A tyrosine on one strand of the target, a bacterial DUF4625 domain-containing protein, stood out in the binding site, with both the opening loop and the first helix of a 77-residue minibinder gathered around it.

Target sequence: MKTFKYLAIIVVTLMVTATSCSDDDDTHAFHLEKGIVLTAEVPEEFVHGNRYIITGTVALPNSCYFYYDQYEYLYDGTSRLIYPIVHVDDDVACADVFKEATFSIPVEALQKETYTFKFYQGEDAEGEAQFLILEVPVVE

Starting binder sequence: QAIFNYSLEELKEYKSHVEHQAGSAKTLRQFYIVYKMVRSKLKDKIEKNKDKMSKEKQEVIKKIIEVLIKKLEELKQ

The predicted pose of the binder on its target:
């Protein structure tokens, strides 16, 4: 009971404060996109309860693309859907220079079942999401 | 996905992701990204879900929000 009221107060405080801050630092237009994962590396196995870093690369197609260590990490049973989030500047000229950024995602292996990691790799011509799929077994 | 439907293990794992992302934010604009993601998973759900959450889950969610508040205060200095 008391913890829940405290939680509600904290959420309201964050919303009010963050709304004020988000307007002060916007000096130019941008939008967010799902980053296309080029490579990913996972350990051969997890020991249950241990912490690991999974790594990979995300595409930056031109000079207007940036990666700031923001990503979605979604749960689907024993699977994890991952996409990096890239920042894309709007209304500016972009140099046609391809780059990559490294992503690092800390994972605590609290699931006992094999992990299935699905890294977003864009969409096909029909709009269906494509994934790089890597499995990591969990040992006790 | 609503954060209130996560298992306790999923919530603890999600807390680590929020800690990592907030820790990496260097500007208020970058911080706003992780704030919006967490907010979208929480908005309008606290009142509806208060009877459905264990104390352990509530404590993890509280810690997630405190990470965001602490980071916001650091960036405003």

That residue was the target's Tyr75. From there, binder helix 1 ran along target Tyr73 and Tyr71, while helix 2 covered target Tyr68, Gln70 and Ile85. Helices 2 to 4 also met the target's hydrophobic N-terminal helix.

All structures and shifts in binding described here came from computation, not from experiment. In each round, a script made one or two replacements in the parent sequence, meaning the best design up to that point.

The first round changed Gln30 to Tyr in binder helix 2, where the glutamine had rested against target Tyr68. Predicted binding was sharply reduced. The new ring kept that neighbor and reached target His87, but binder Met37 lost target Tyr71. The site may have been too tight for an aromatic side chain.

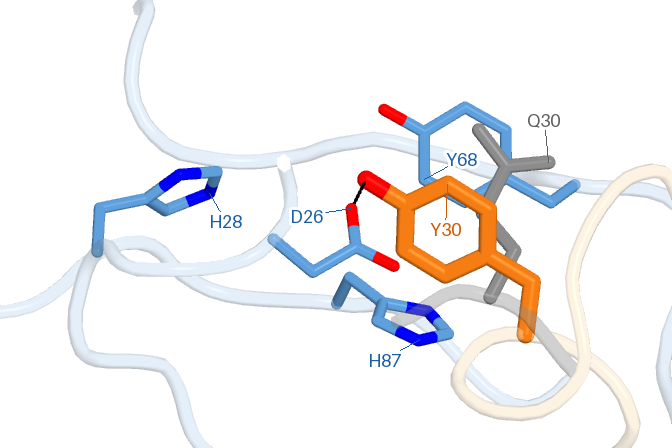
Gln30 to Tyr, with the old side chain in gray, the new one in orange, and target residues including Tyr68 and His87 in blue. These views use one predicted model apiece and draw its polar contacts as dashes; only those that persist from model to model count as bonds in the text.

In helix 4, round two changed Ile69 to Glu, removing a hydrophobic partner of target Leu14. Predicted binding was essentially unchanged, and the parent sequence stayed. The glutamate lay against target Ile10 instead, perhaps making up for the lost contact.

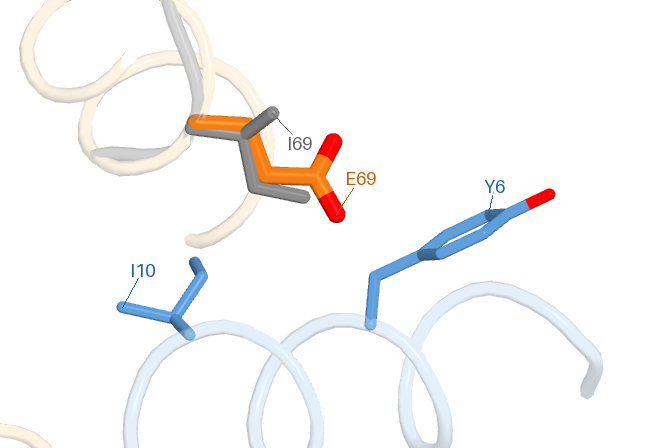
Ile69 to Glu near target Tyr6 and Ile10, with the old binder laid onto the new pose.

Round three took Ser24 to Lys in helix 1, where the serine touched target Asp69. This replacement was predicted to strengthen binding and was carried forward. The lysine stayed beside Asp69, plausibly favored by the opposite charge, although no salt bridge appeared. Nearby, binder Arg29 gained a hydrogen bond to target His87, and binder Tyr32 and Ile33 met target Phe30 and Ile85, respectively.

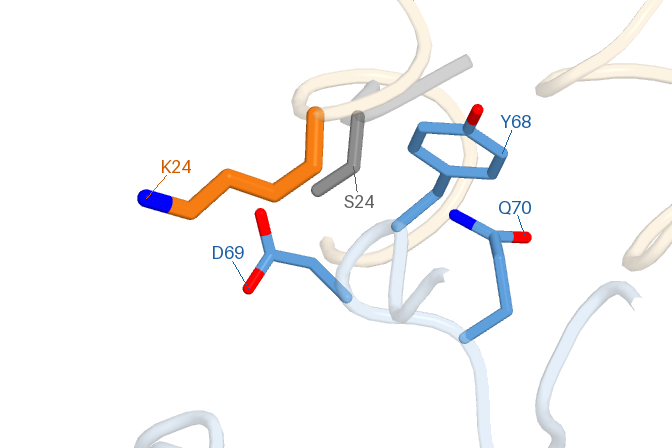
Ser24 to Lys beside target Tyr68, Asp69 and Gln70.

Glu10 to Leu, in round four, altered a helix 1 residue that leaned on target Tyr75 and hydrogen-bonded to it through the binder backbone. The variant underperformed the parent sequence in silico. Leucine still touched the tyrosine, but the hydrogen bond was gone, suggesting that the new side chain had changed how the helix sat.

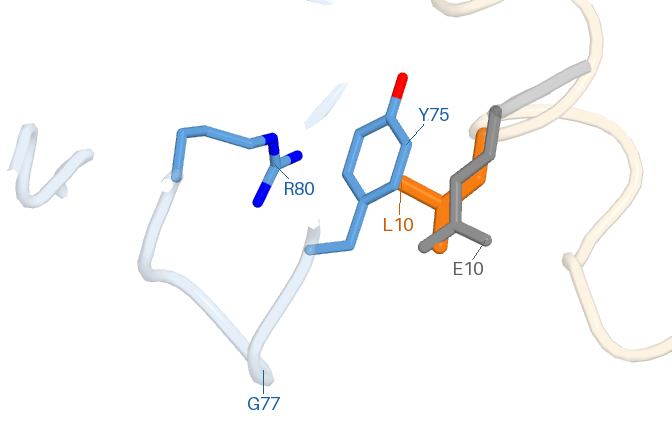
Glu10 to Leu with target Tyr75, Gly77 and Arg80.

Round five changed Ile65 to Lys where helix 4 met target Ile10. Predicted binding was reduced. The binder shifted, the lysine ended up by target Phe4, and binder Gln21 lost its backbone hydrogen bond to target Gln70. A charge was probably a poor match for this greasy stretch of the target helix.

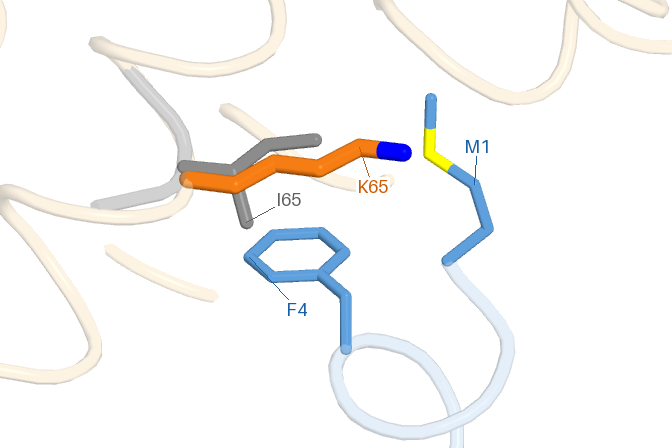
Ile65 to Lys near target Met1 and Phe4, with the old binder superimposed on the new pose.

Back in helix 1, round six changed Tyr14 to Pro. The binder's tyrosine had lain against target Tyr75 and made a backbone hydrogen bond to it. The replacement was predicted to impair binding severely, and the binder could no longer be placed reliably. Proline lacks the amide hydrogen needed within a helix, so it likely disrupted this one.

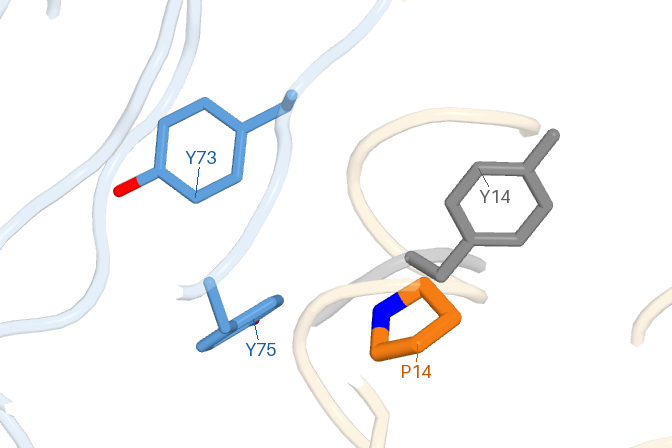
Tyr14 to Pro with target Tyr73 and Tyr75.

Round seven tried His20 to Arg, at a helix 1 position touching target Tyr71 and Pro106. It underperformed in silico by a wide margin. Arginine kept only Pro106, binder Glu13 let go of target Tyr73, and binder Glu10 lost its hydrogen bond to target Tyr75. In this parent sequence, accommodating the longer side chain seemingly loosened the earlier turns of the helix.

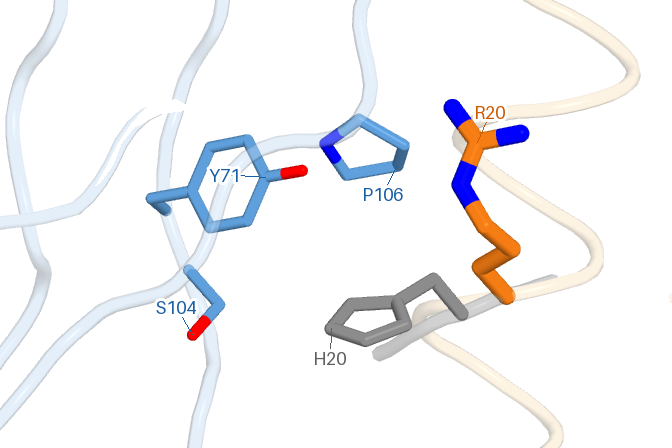
His20 to Arg among target Tyr71, Ser104 and Pro106.

Round eight paired Lys55 to Asp with Lys62 to Arg, both in helix 4, where neither lysine had a lasting contact with the target. Predicted binding stayed about level, and neither replacement was kept. Asp55 remained unengaged, while Arg62 reached target Tyr6 and Ile10. Any benefit may have been offset when binder Arg29 lost its hydrogen bond to target His87.

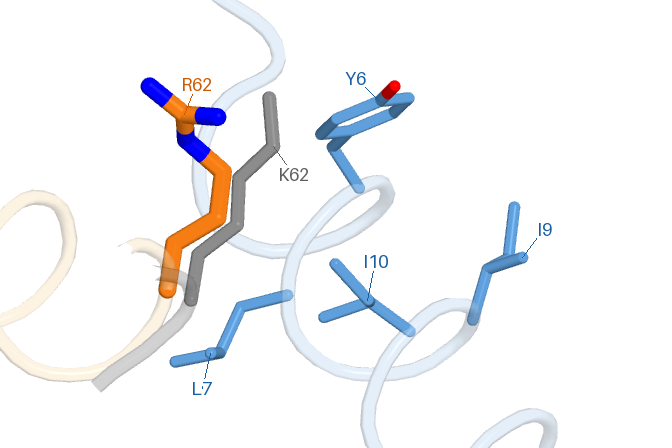
Lys62 to Arg with target Tyr6, Leu7, Ile9 and Ile10.

Asp51 to Pro followed in round nine, at a helix 3 position with no consistent partner on the target. It was predicted to weaken binding. The proline only grazed target Phe4, so contacts explain little here; strain in the binder's own helix is a possible cause.

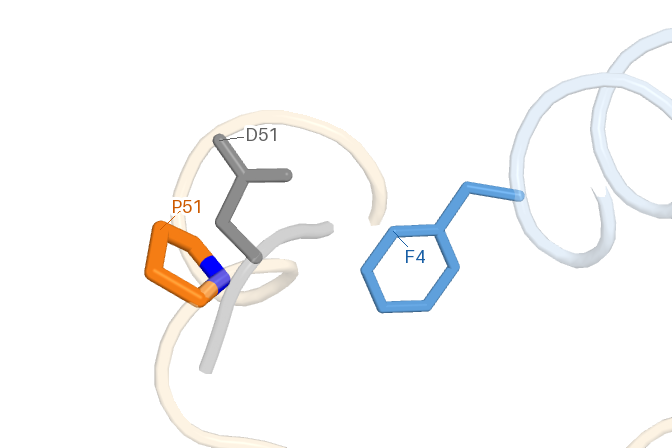
Asp51 to Pro near target Phe4, with the old binder overlaid on the new pose.

Round ten combined Tyr14 to Gln in helix 1 with Ile33 to Pro in helix 2. The tyrosine had engaged target Tyr75, and the isoleucine had nestled among target Leu32, Gln70 and Ile85. The pair outperformed the parent sequence in silico, and both were carried forward.

Gln14 kept the backbone hydrogen bond to target Tyr75 and added side-chain bonds to that residue and to the backbone of target Tyr73. Pro33 retained the isoleucine's neighbors and added target His87, while binder Val34 settled against target Gln70. Glutamine's amide probably suited the strand's exposed polar groups, and a compact proline may have let helix 2 sit closer. Neither can be credited alone.

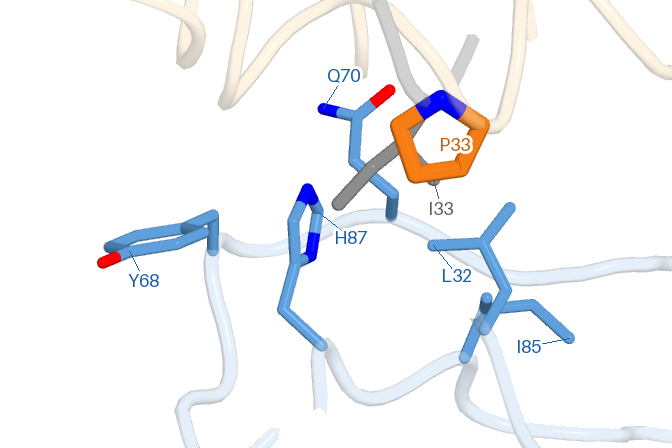
Ile33 to Pro among target Leu32, Tyr68, Gln70, Ile85 and His87.

On this new background, round eleven repeated Gln30 to Tyr, with the glutamine still against target Tyr68. Once again, predicted binding was greatly reduced. The tyrosine gained a hydrogen bond to target Asp69, but the backbones of binder Gln21 and Arg29 lost theirs to target Gln70 and His87. Similar results in both backgrounds suggest that the ring's bulk disturbed its surroundings.

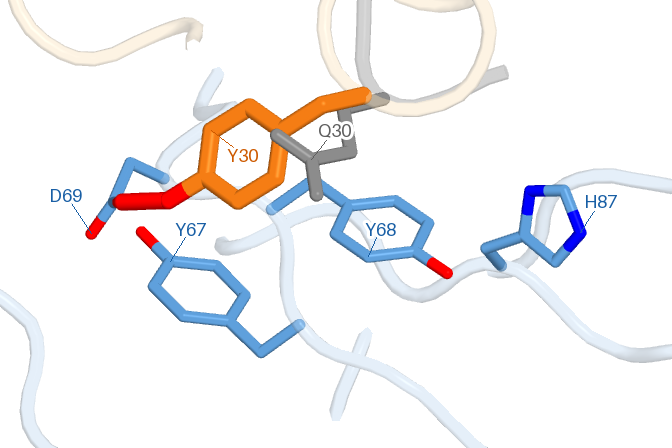
Gln30 to Tyr with target Tyr67, Tyr68, Asp69 and His87.

Round twelve changed Glu10 to Gln and His17 to Asn in helix 1. The glutamate had engaged target Tyr75, while the histidine touched target Tyr71 and Tyr73 and hydrogen-bonded to the former. Predicted binding was about the same, so the parent sequence was retained. Both amides reproduced the old contacts, which hints that hydrogen bonding mattered more here than a charge or a ring.

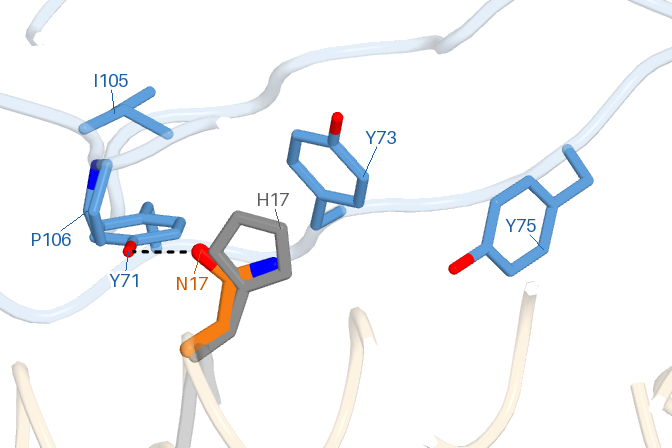
His17 to Asn with target Tyr71, Tyr73, Tyr75 and Pro106.

Tyr35 to Phe, in round thirteen, removed a hydroxyl from a helix 2 residue lying on target Ala18. The design underperformed in silico. Phenylalanine spread onto target Leu14 and Thr17 as well, yet the binder lost backbone hydrogen bonds to target Gln70 and His87 and a salt bridge to target Arg80. Closer contact with the target's helix may have come at the expense of its strands.

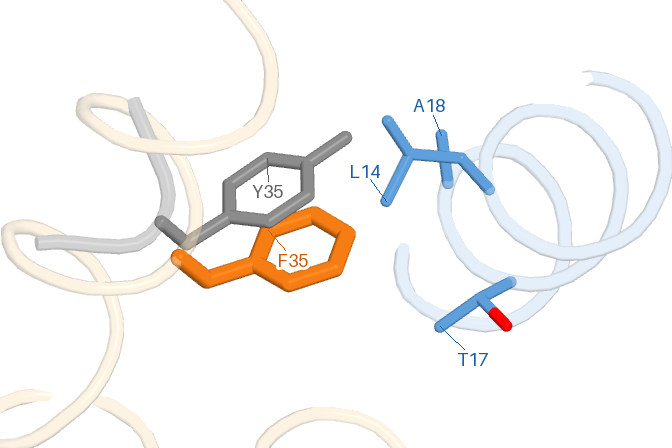
Tyr35 to Phe beside target Leu14, Thr17 and Ala18.

Round fourteen returned to His20 to Arg. By then the histidine touched target Tyr71 and Pro106 and also hydrogen-bonded to the backbone of target Ser104. This time predicted binding was improved, and arginine entered the parent sequence. It kept that bond and lay along Ser104 and Pro106, while binder Glu13 regained contact with target Tyr73. Only binder Gln14 and Pro33 distinguished this background from that of round seven, so one or both presumably positioned the helix to accept a long side chain.

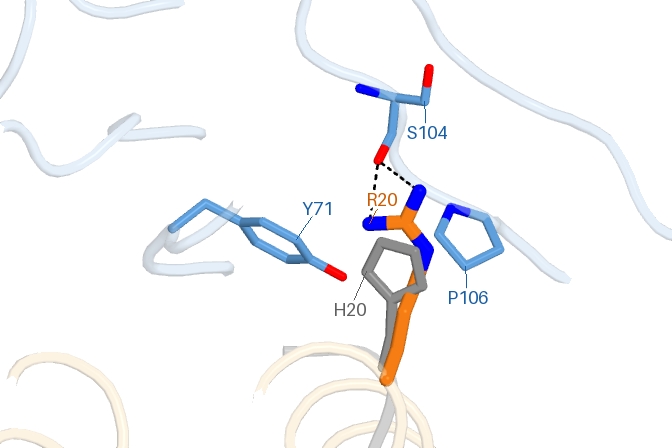
His20 to Arg with target Tyr71, Ser104 and Pro106.

Round fifteen then took Arg20 to Lys, at the same spot beside target Ser104 and Pro106. There was no clear change in predicted binding, and arginine stayed. Lysine preserved the hydrogen bond to the Ser104 backbone and the contact with Pro106, suggesting that either long, positively charged donor could now serve.

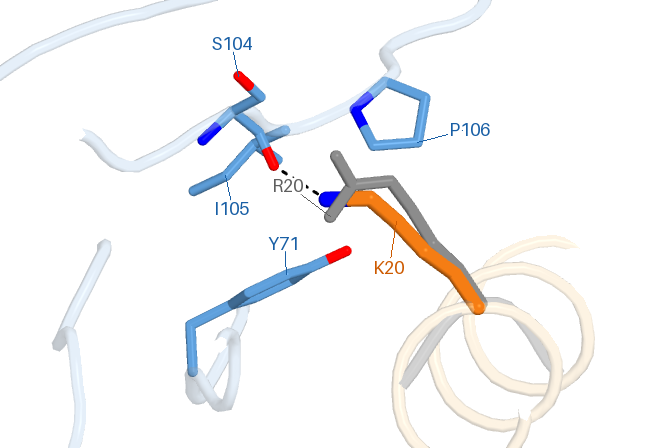
Arg20 to Lys near target Tyr71, Ser104, Ile105 and Pro106.

In round sixteen came Val34 to Lys, at a helix 2 residue that touched target Gln70 and made a backbone hydrogen bond to it. The replacement was predicted to impair binding. Lysine formed a salt bridge with target Glu72 and bonded to the backbone of target Tyr71, but the binder moved and its Gln1 left target Leu74 and Tyr75. The new charge pair apparently did not repay the loss of the old fit.

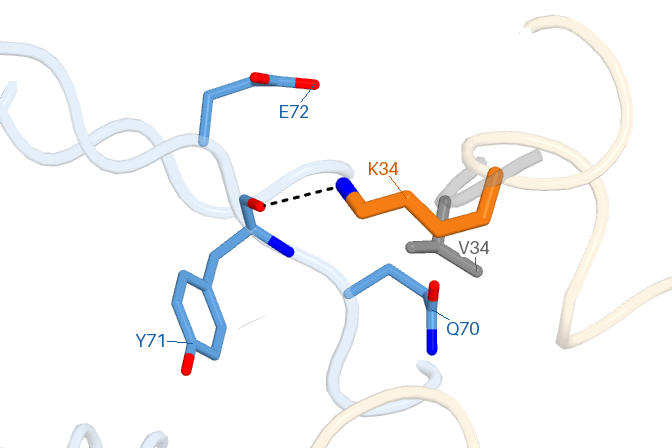
Val34 to Lys with target Gln70, Tyr71 and Glu72.

Round seventeen made two helix 2 replacements, Pro33 to Lys and Lys43 to Arg. The proline had sat among target Leu32, Gln70, Ile85 and His87, while Lys43 only brushed target Met15. Predicted binding fell steeply. Lys33 paired with target Glu72, Arg43 met target Val12, and the binder shifted, separating its Val34 from target Gln70. A long, charged residue in the proline's partly hydrophobic niche is a plausible cause, though the two effects were not separated.

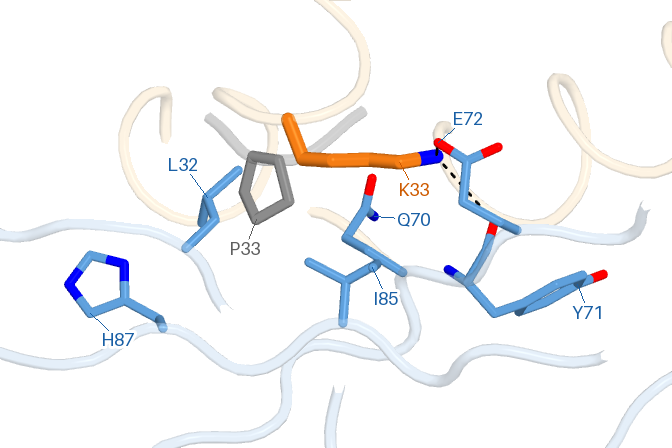
Pro33 to Lys among target Leu32, Gln70, Glu72, Ile85 and His87.

Round eighteen changed Leu68 to Ala in helix 4, where the leucine rested on target Leu14. The variant underperformed in silico. Alanine made no lasting contact, and the binder slid into a pose in which its Val34 lost target Gln70. The leucine's hydrophobic bulk had probably helped hold the two proteins in register.

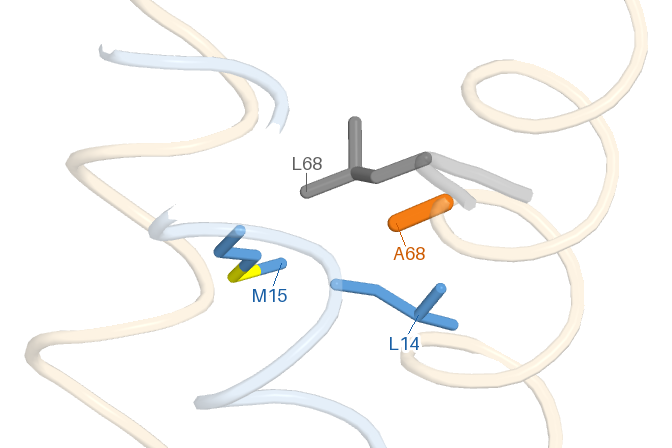
Leu68 to Ala near target Leu14 and Met15.

The best design overall came from round fourteen and carried Tyr14 to Gln, His20 to Arg, Ser24 to Lys and Ile33 to Pro. It far outperformed the starting binder in silico, and its interface was predicted with confidence.

Final binder sequence: QAIFNYSLEELKEQKSHVERQAGKAKTLRQFYPVYKMVRSKLKDKIEKNKDKMSKEKQEVIKKIIEVLIKKLEELKQ

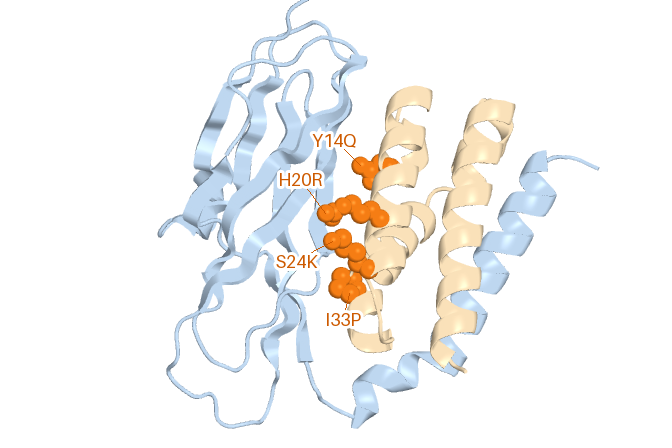
The final complex, with the target in pale blue, the binder in pale orange, and side chains that differ from the start as orange spheres.

Against this target, the predictions favored a polar helix 1 along the strand bearing target Tyr71, Tyr73 and Tyr75. That meant Glu at binder position 10, Gln at 14 and His at 17, with Gln10 and Asn17 tolerated as a pair. They favored Lys at 24 beside target Asp69, and Arg or Lys at 20 reaching the backbone of target Ser104, though arginine helped only once binder Gln14 and Pro33 were present.

In helix 2, they favored modest side chains against the target's sheet, namely binder Gln30, Pro33 and Val34, along with Tyr over Phe at 35. Facing the target's N-terminal helix, they favored sizable hydrophobic residues at binder positions 65 and 68, while 69 tolerated glutamate.

The predictions argued against leucine at binder position 10, proline at 14 or 51, tyrosine at 30, alanine at 68, and lysine at 34, 65 and probably 33. New contacts, even salt bridges to target Glu72, came with weaker predicted binding whenever the binder shifted out of its established pose.